# Point mutations in a nanobody against a Siphonobacter Fur family regulator

The target is a Fur family transcriptional regulator from Siphonobacter.

Target sequence, possibly a single domain: MHSINHRIDAYCMERGIRKSIKRNQVATVLERIHESMDAEQVWLLLKKNHFQISIGAVYQALNWLVEHGFVEKQIQSDRKFIYQLSSSELNTSSVSGNEHSL

Starting nanobody, numbered sequentially along the chain: QVQLVEYGGGSVQAGGYLRLSCVASGSTFSIYVFGWYRQAPGKERELVASISTGGRTKYADSVKGRFTISRDNAKNTVYLQMNSLKPEDTAVYYCAALNIYELTRYYWGQGTQVTVSS

Backbone model:
Amino acid sequence: MHSINHRIDAYCMERGIRKSIKRNQVATVLERIHESMDAEQVWLLLKKNHFQISIGAVYQALNWLVEHGFVEKQIQSDRKFIYQLSSSELNTSSVSGNEHSL
Amino acid sequence: QVQLVEYGGGSVQAGGYLRLSCVASGSTFSIYVFGWYRQAPGKERELVASISTGGRTKYADSVKGRFTISRDNAKNTVYLQMNSLKPEDTAVYYCAALNIYELTRYYWGQGTQVTVSS
């Protein structure tokens, strides 16, 4: 079992898509917090974790992750969307080595 | 920052039960996601169960229906109730904590041995 970012990176390599640090940061929040969140909540958590990322970049990353099947988007209320890892991604270990988990 | 101490490991026969405890200190308990991981000899460490700050749980397929993770915020303690134990559950079990404001760093306990004999 590999982290969401390892799977995203492998997916991108297979298809010739450039890697994105910001996309990987957004995916990490969703994986490790393990909550459904709106885009502002993701953005605030990244800022509180000292990542430099704009709210626009968060939306772009979330849209990409939804388009490529890593993230599910749901309507929570009028014009409010929440995001979480897709069901196939939720059943994976977040530990894949020492550098990020220990 | 946060310090984790595991309790409750030991030896049991197959079909038995154990309850592991992980007592956290030195930081605010409510901002942590907690998990139980295990490592058998010659195998990679694997997630067994996790519990978010909001109480959402996640289980490895191999333990679903047999193990239950819970947290008691008043006692700063995370539990793993392990029922219907099998020899393949034999491993060192580790408590892990992740501060939602420090997402790149996991904190680990020292581990506790669980041995299930047939």

Every structure and every effect on binding described here is a computational prediction, and none is measured.

## L to F at position 98

The first mutant changes L to F at position 98, in CDR3, and ranks far lower than the starting design, which serves as the initial reference. Binder L98 packs against target R32. With F98, the nanobody has no reliable placement on the target. A rigid ring may be too bulky for the space that leucine fills beside the arginine.

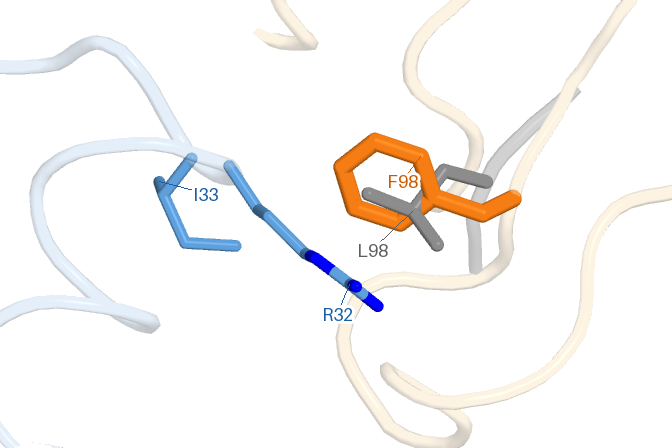
L to F at position 98, with the old side chain in gray, the new one in orange, and target R32 and I33 in blue. Dashes in these pictures mark polar contacts in a single prediction; the text goes by what most predictions agree on, which may be fewer bonds.

## Y to F at position 106

Predicted binding is much weaker after a mutation of Y to F at position 106. This CDR3 tyrosine also rests against target R32, and the mutant's binding mode is uncertain. Since only the hydroxyl is removed, a polar tip may matter here, although no specific hydrogen bond accounts for the loss.

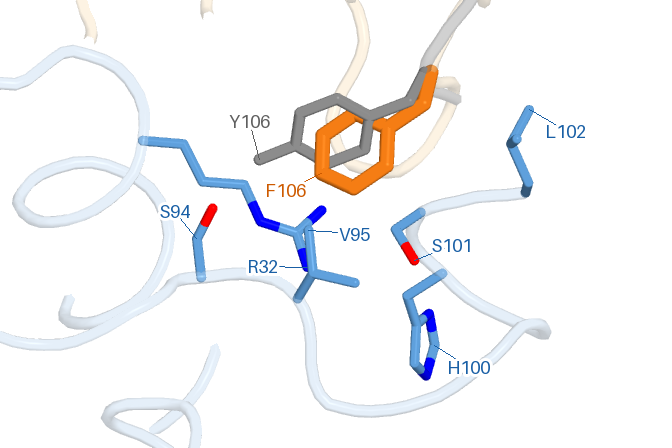
Y to F at position 106, overlaid on the reference pose, with target residues including R32, V95 and L102.

## Y to T at position 106

Changing Y to T at position 106 lowers predicted affinity. The ring that lies against target R32 is gone, and the complex again cannot be placed with confidence. Threonine costs less than phenylalanine, perhaps because it keeps a hydroxyl, but neither can stand in for tyrosine.

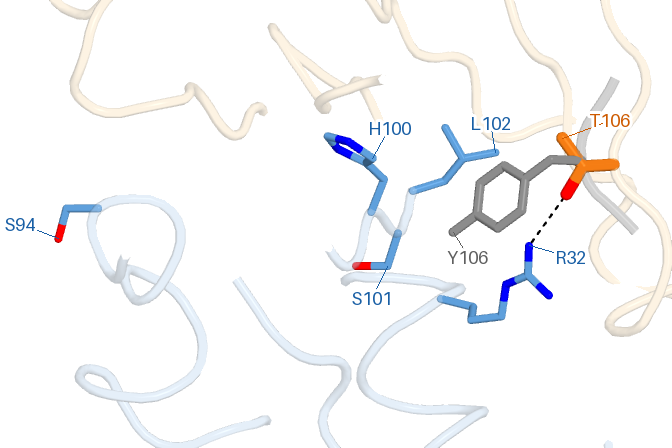
Y to T at position 106, shown with target R32, S94, H100, S101 and L102.

## Y to I at position 101

The mutant with Y to I at position 101, in CDR3, ranks far below the reference. Y101 lies against L45 and K48 on a target helix, whereas the I101 mutant settles into no dependable orientation. A broad ring can cover both a leucine and the hydrocarbon stem of a lysine, a span that the shorter isoleucine probably cannot match.

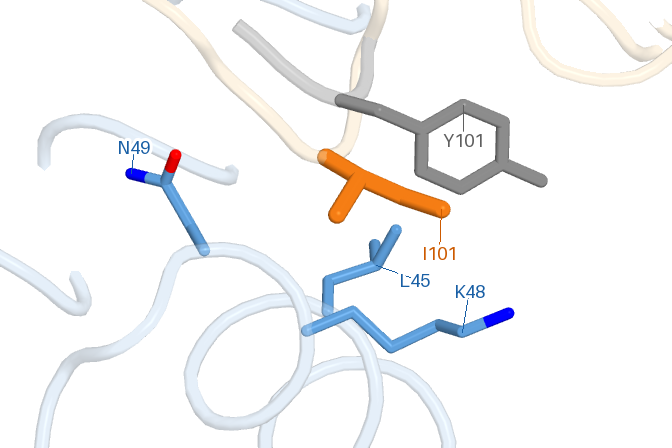
Y to I at position 101, beside target L45, K48 and N49.

## R to N at position 56

In CDR2, R to N at position 56 strengthens predicted binding. R56 packs against target E35 and hydrogen bonds to target S36. N56 instead hydrogen bonds to E35 and to the backbone of target H34. The short amide seems to fit this target loop better than the long, flexible arginine, even though a positive charge is lost next to a glutamate. This mutant becomes the reference.

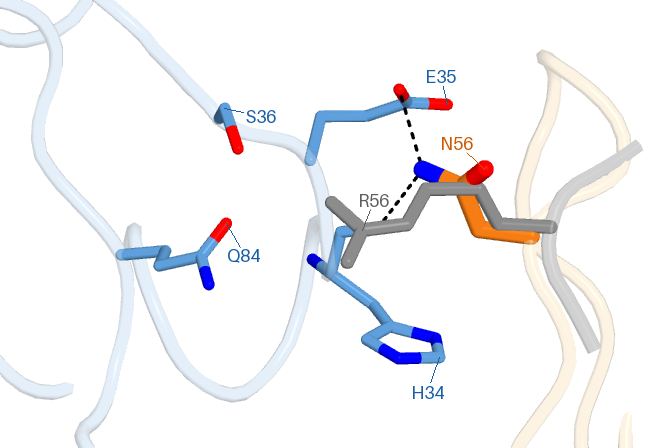
R to N at position 56, with target H34, E35, S36 and Q84.

## Y to I at position 59

Predicted affinity is essentially unchanged by Y to I at position 59. Neither side chain makes a lasting contact with the target from this CDR2 position, which probably explains why so different a shape is tolerated. The reference keeps Y59.

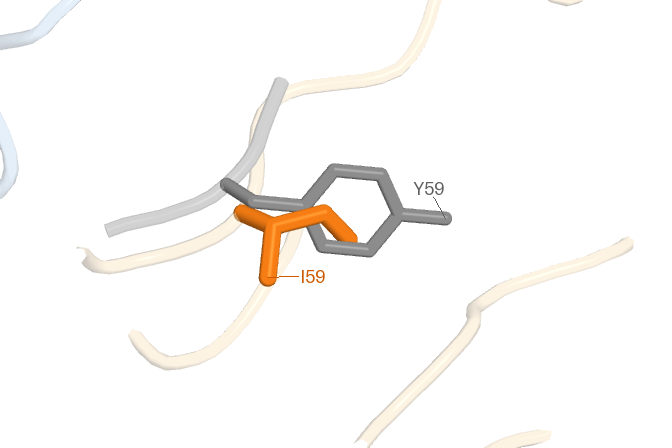
Y to I at position 59, with no target residue near enough to be drawn.

## V to D at position 33

A mutation of V to D at position 33, in CDR1, makes predicted binding far weaker. Binder V33 only grazes target R32 and I33, yet with D33 there is no convincing bound arrangement. Aspartate could in principle pair with the arginine, but the cost of shielding its charge from water next to isoleucine may be greater.

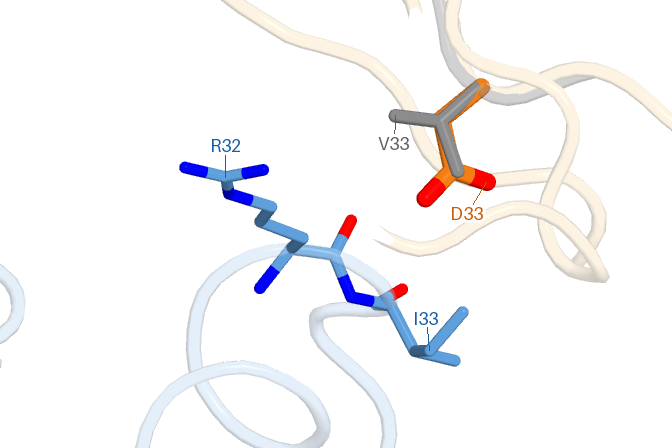
V to D at position 33, superposed on the reference pose near target R32 and I33.

## T to N at position 104

With T to N at position 104, the mutant ranks about level with the reference. In CDR3, T104 brushes target R32 and L102, while N104 brushes only R32. Exchanging small polar residues at such a marginal contact appears to matter little, and T104 stays.

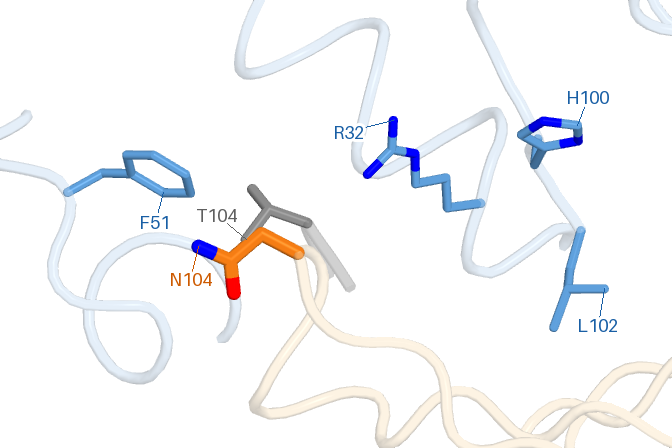
T to N at position 104, with target R32, F51, H100 and L102.

## G to A at position 55

Changing G to A at position 55 leaves predicted binding about the same. Both residues make only a glancing contact with target E35. This part of CDR2 seems to have room for a methyl group but nothing to gain from it, and the mutation is not carried forward.

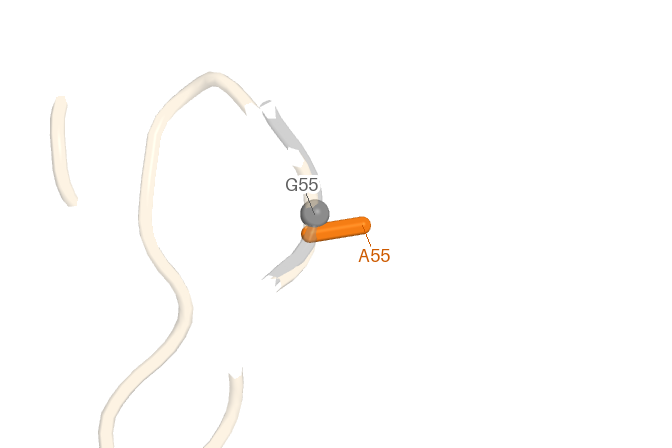
G to A at position 55, where no target residue lies within drawing range.

## I to L at position 100

Predicted affinity is far lower with I to L at position 100, in CDR3. Like isoleucine, leucine packs against target I33 and hydrogen bonds through its backbone to target N49. Binder Y106 even regains its packing on target R32, present at the start but not steady in the current reference. These contacts do not explain the drop, and I100 is retained.

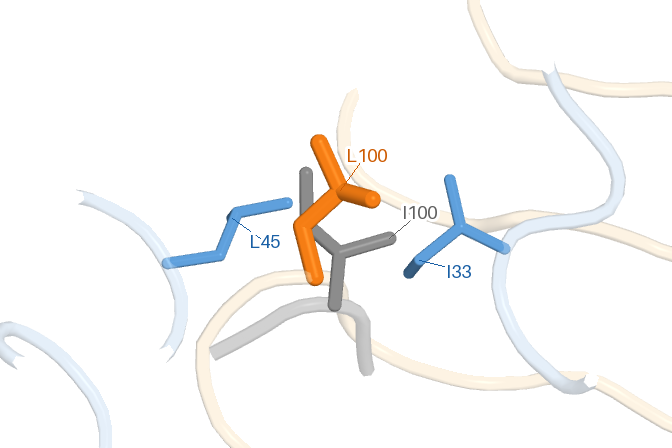
I to L at position 100, next to target I33 and L45.

## V to M at position 33

The mutant carrying V to M at position 33 ranks much lower. Valine's light contact with target R32 and I33 gives way to an uncertain complex. Methionine is nonpolar, so charge alone cannot explain the sensitivity of this position. Together with the aspartate result, this suggests a site that needs a side chain both small and hydrophobic.

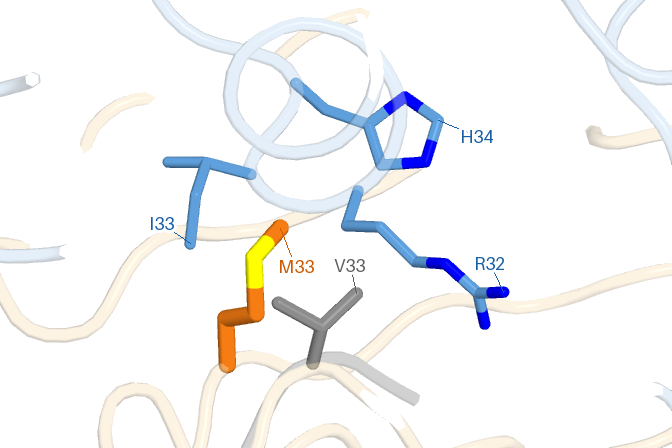
V to M at position 33, with target R32, I33 and H34.

## S to Q at position 50

S to Q at position 50, in CDR2, makes no appreciable difference to predicted affinity. S50 just reaches target H34, and the longer Q50 skims target E31, R32 and H34 without engaging any firmly. Extra reach apparently adds little without packing or a hydrogen bond. The reference is unchanged.

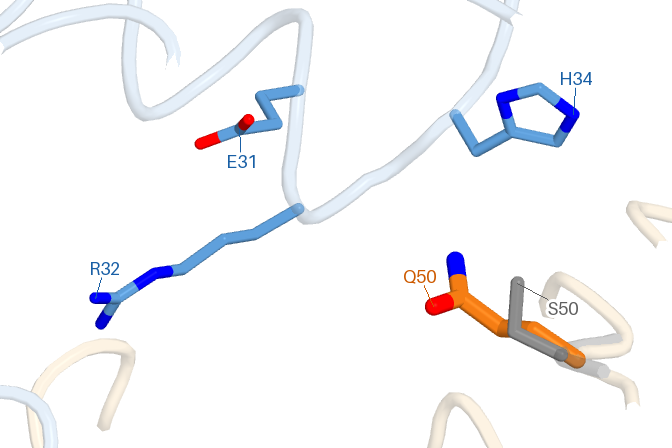
S to Q at position 50, near target E31, R32 and H34.

## K to W at position 58

Predicted binding weakens sharply with K to W at position 58. In the reference, this CDR2 lysine lies against target H34 and L90, while the mutant has no well-defined position on the target. A slender, flexible chain can probably adapt to both neighbors in a way that a wide indole cannot.

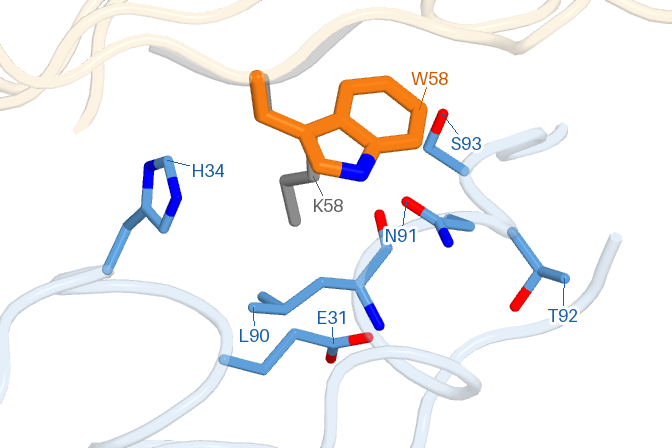
K to W at position 58, laid over the reference pose, with target residues including H34, L90 and N91.

## G to F at position 54

The mutant with G to F at position 54 ranks lower than the reference. The backbone hydrogen bond from this CDR2 residue to target E35 survives, and the new ring adds packing against E35, so lost contacts are not the explanation. The loop may prefer glycine's backbone freedom, or a nonpolar ring may be a poor neighbor for the carboxylate.

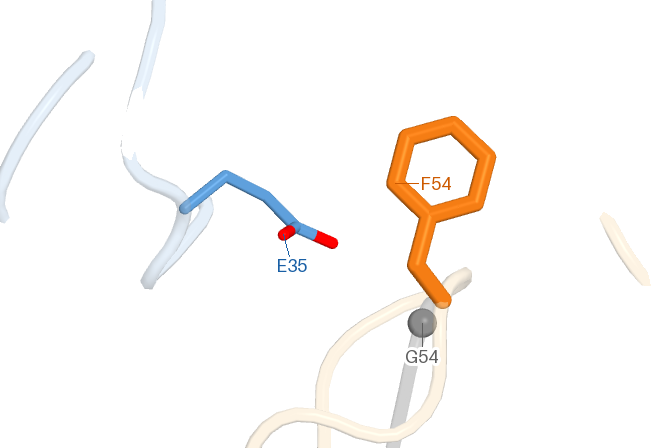
G to F at position 54, beside target E35.

## L to E at position 98

Mutating L to E at position 98 gives much lower predicted affinity. Leucine packs against target R32, and although glutamate might form a salt bridge there, no trustworthy complex emerges. Taken with the phenylalanine mutant, this suggests that the site calls for a medium-sized aliphatic side chain more than an opposite charge.

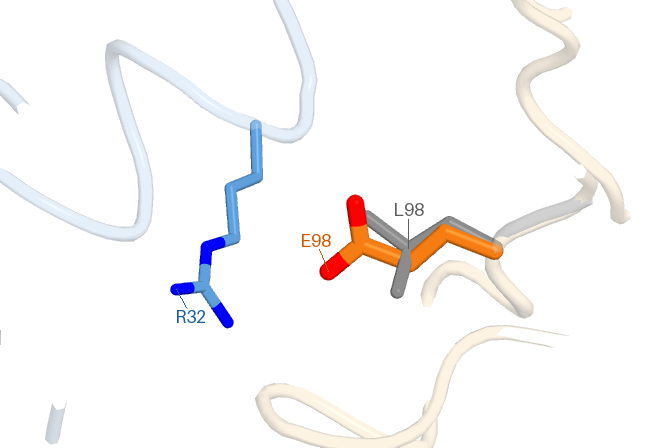
L to E at position 98, overlaid on the reference pose next to target R32.

## S to K at position 52

With S to K at position 52, predicted binding is far weaker. In CDR2, S52 fits against target H34 and E35 and hydrogen bonds to E35. The lysine mutant cannot be positioned reliably. Its charge complements the glutamate, but its length is probably excessive where a small hydroxyl already reaches the target.

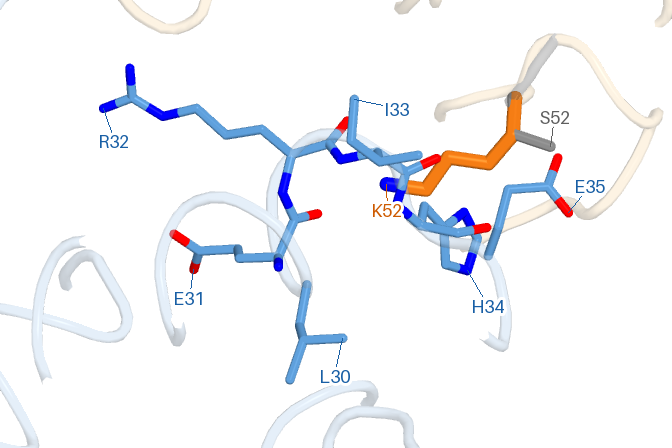
S to K at position 52, superposed on the reference pose, with target residues L30 through E35.

## S to V at position 50

The mutation S to V at position 50 gives higher predicted affinity. Where serine hardly meets target H34, valine packs against it, and binder Y106 recovers its contact with target R32. A compact nonpolar group plausibly suits the histidine ring better than polar serine or glutamine. V50 joins N56 in the new reference.

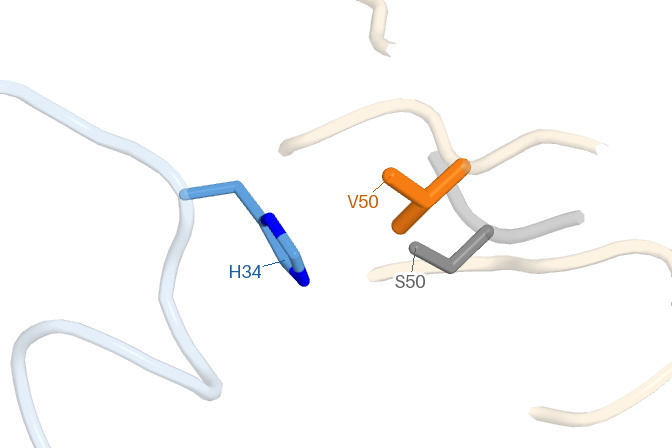
S to V at position 50, beside target H34.

## L to I at position 103

Changing L to I at position 103, in CDR3, yields a mutant that ranks higher. Both residues pack against target V29 and N49 and form backbone hydrogen bonds to target R32 and N49. Isoleucine trades contact with target I33 for contact with target F51. Moving the branch point may improve the fit to this largely hydrophobic patch while sparing the backbone bonds. The mutation is kept.

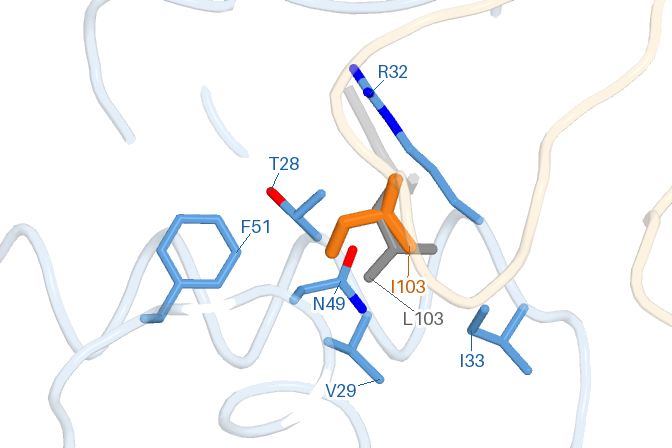
L to I at position 103, among target residues including V29, R32, I33, N49 and F51.

## The design with V50, N56 and I103

The best design overall combines S to V at position 50, R to N at position 56 and L to I at position 103. It ranks far higher than the starting nanobody, and its interface is predicted with confidence.

Final sequence: QVQLVEYGGGSVQAGGYLRLSCVASGSTFSIYVFGWYRQAPGKERELVAVISTGGNTKYADSVKGRFTISRDNAKNTVYLQMNSLKPEDTAVYYCAALNIYEITRYYWGQGTQVTVSS

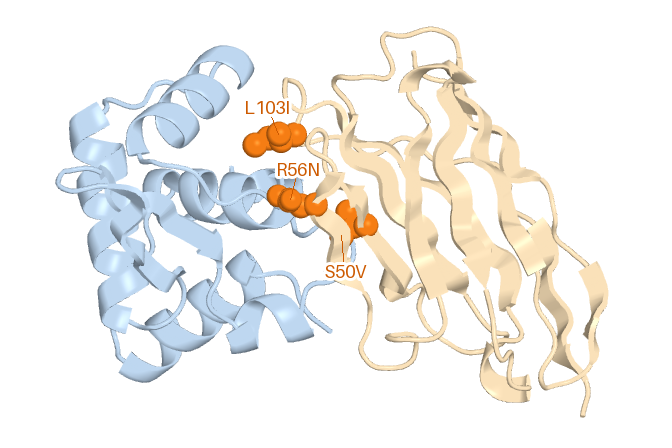
The whole final complex, with the target in pale blue, the binder in pale orange and the side chains that differ from the start as orange spheres.

## What this target wants from a binder

Along the target's H34 and E35 loop, the predictions favor compact CDR2 residues. Binder V50 provides a nonpolar surface for H34, while S52, N56 and the backbone of G54 hydrogen bond to E35. Nearby, the flexible binder K58 rests on target L90, and the small, hydrophobic V33 of CDR1 meets target I33.

Against the target's helices, they favor CDR3 side chains of quite specific shape. Binder L98 and Y106 pack on target R32, I100 on target I33 and L45, Y101 on target L45 and K48, and I103 on target V29, N49 and F51. The backbones of binder I100, E102 and I103 hydrogen bond to target N49. Framework Y37 and W108 contact target V95, though no mutant tests their importance.

The predictions argue against large side chains at binder positions 33, 52 and 54, aromatic rings at 58 and 98, and replacing the tyrosines at 101 and 106. Opposite charges introduced near target R32 or E35 all weaken predicted binding, while the mutations tried at peripheral positions 55, 59 and 104 change little. Even isomers should not be treated as interchangeable, since isoleucine ranks above leucine at both 100 and 103.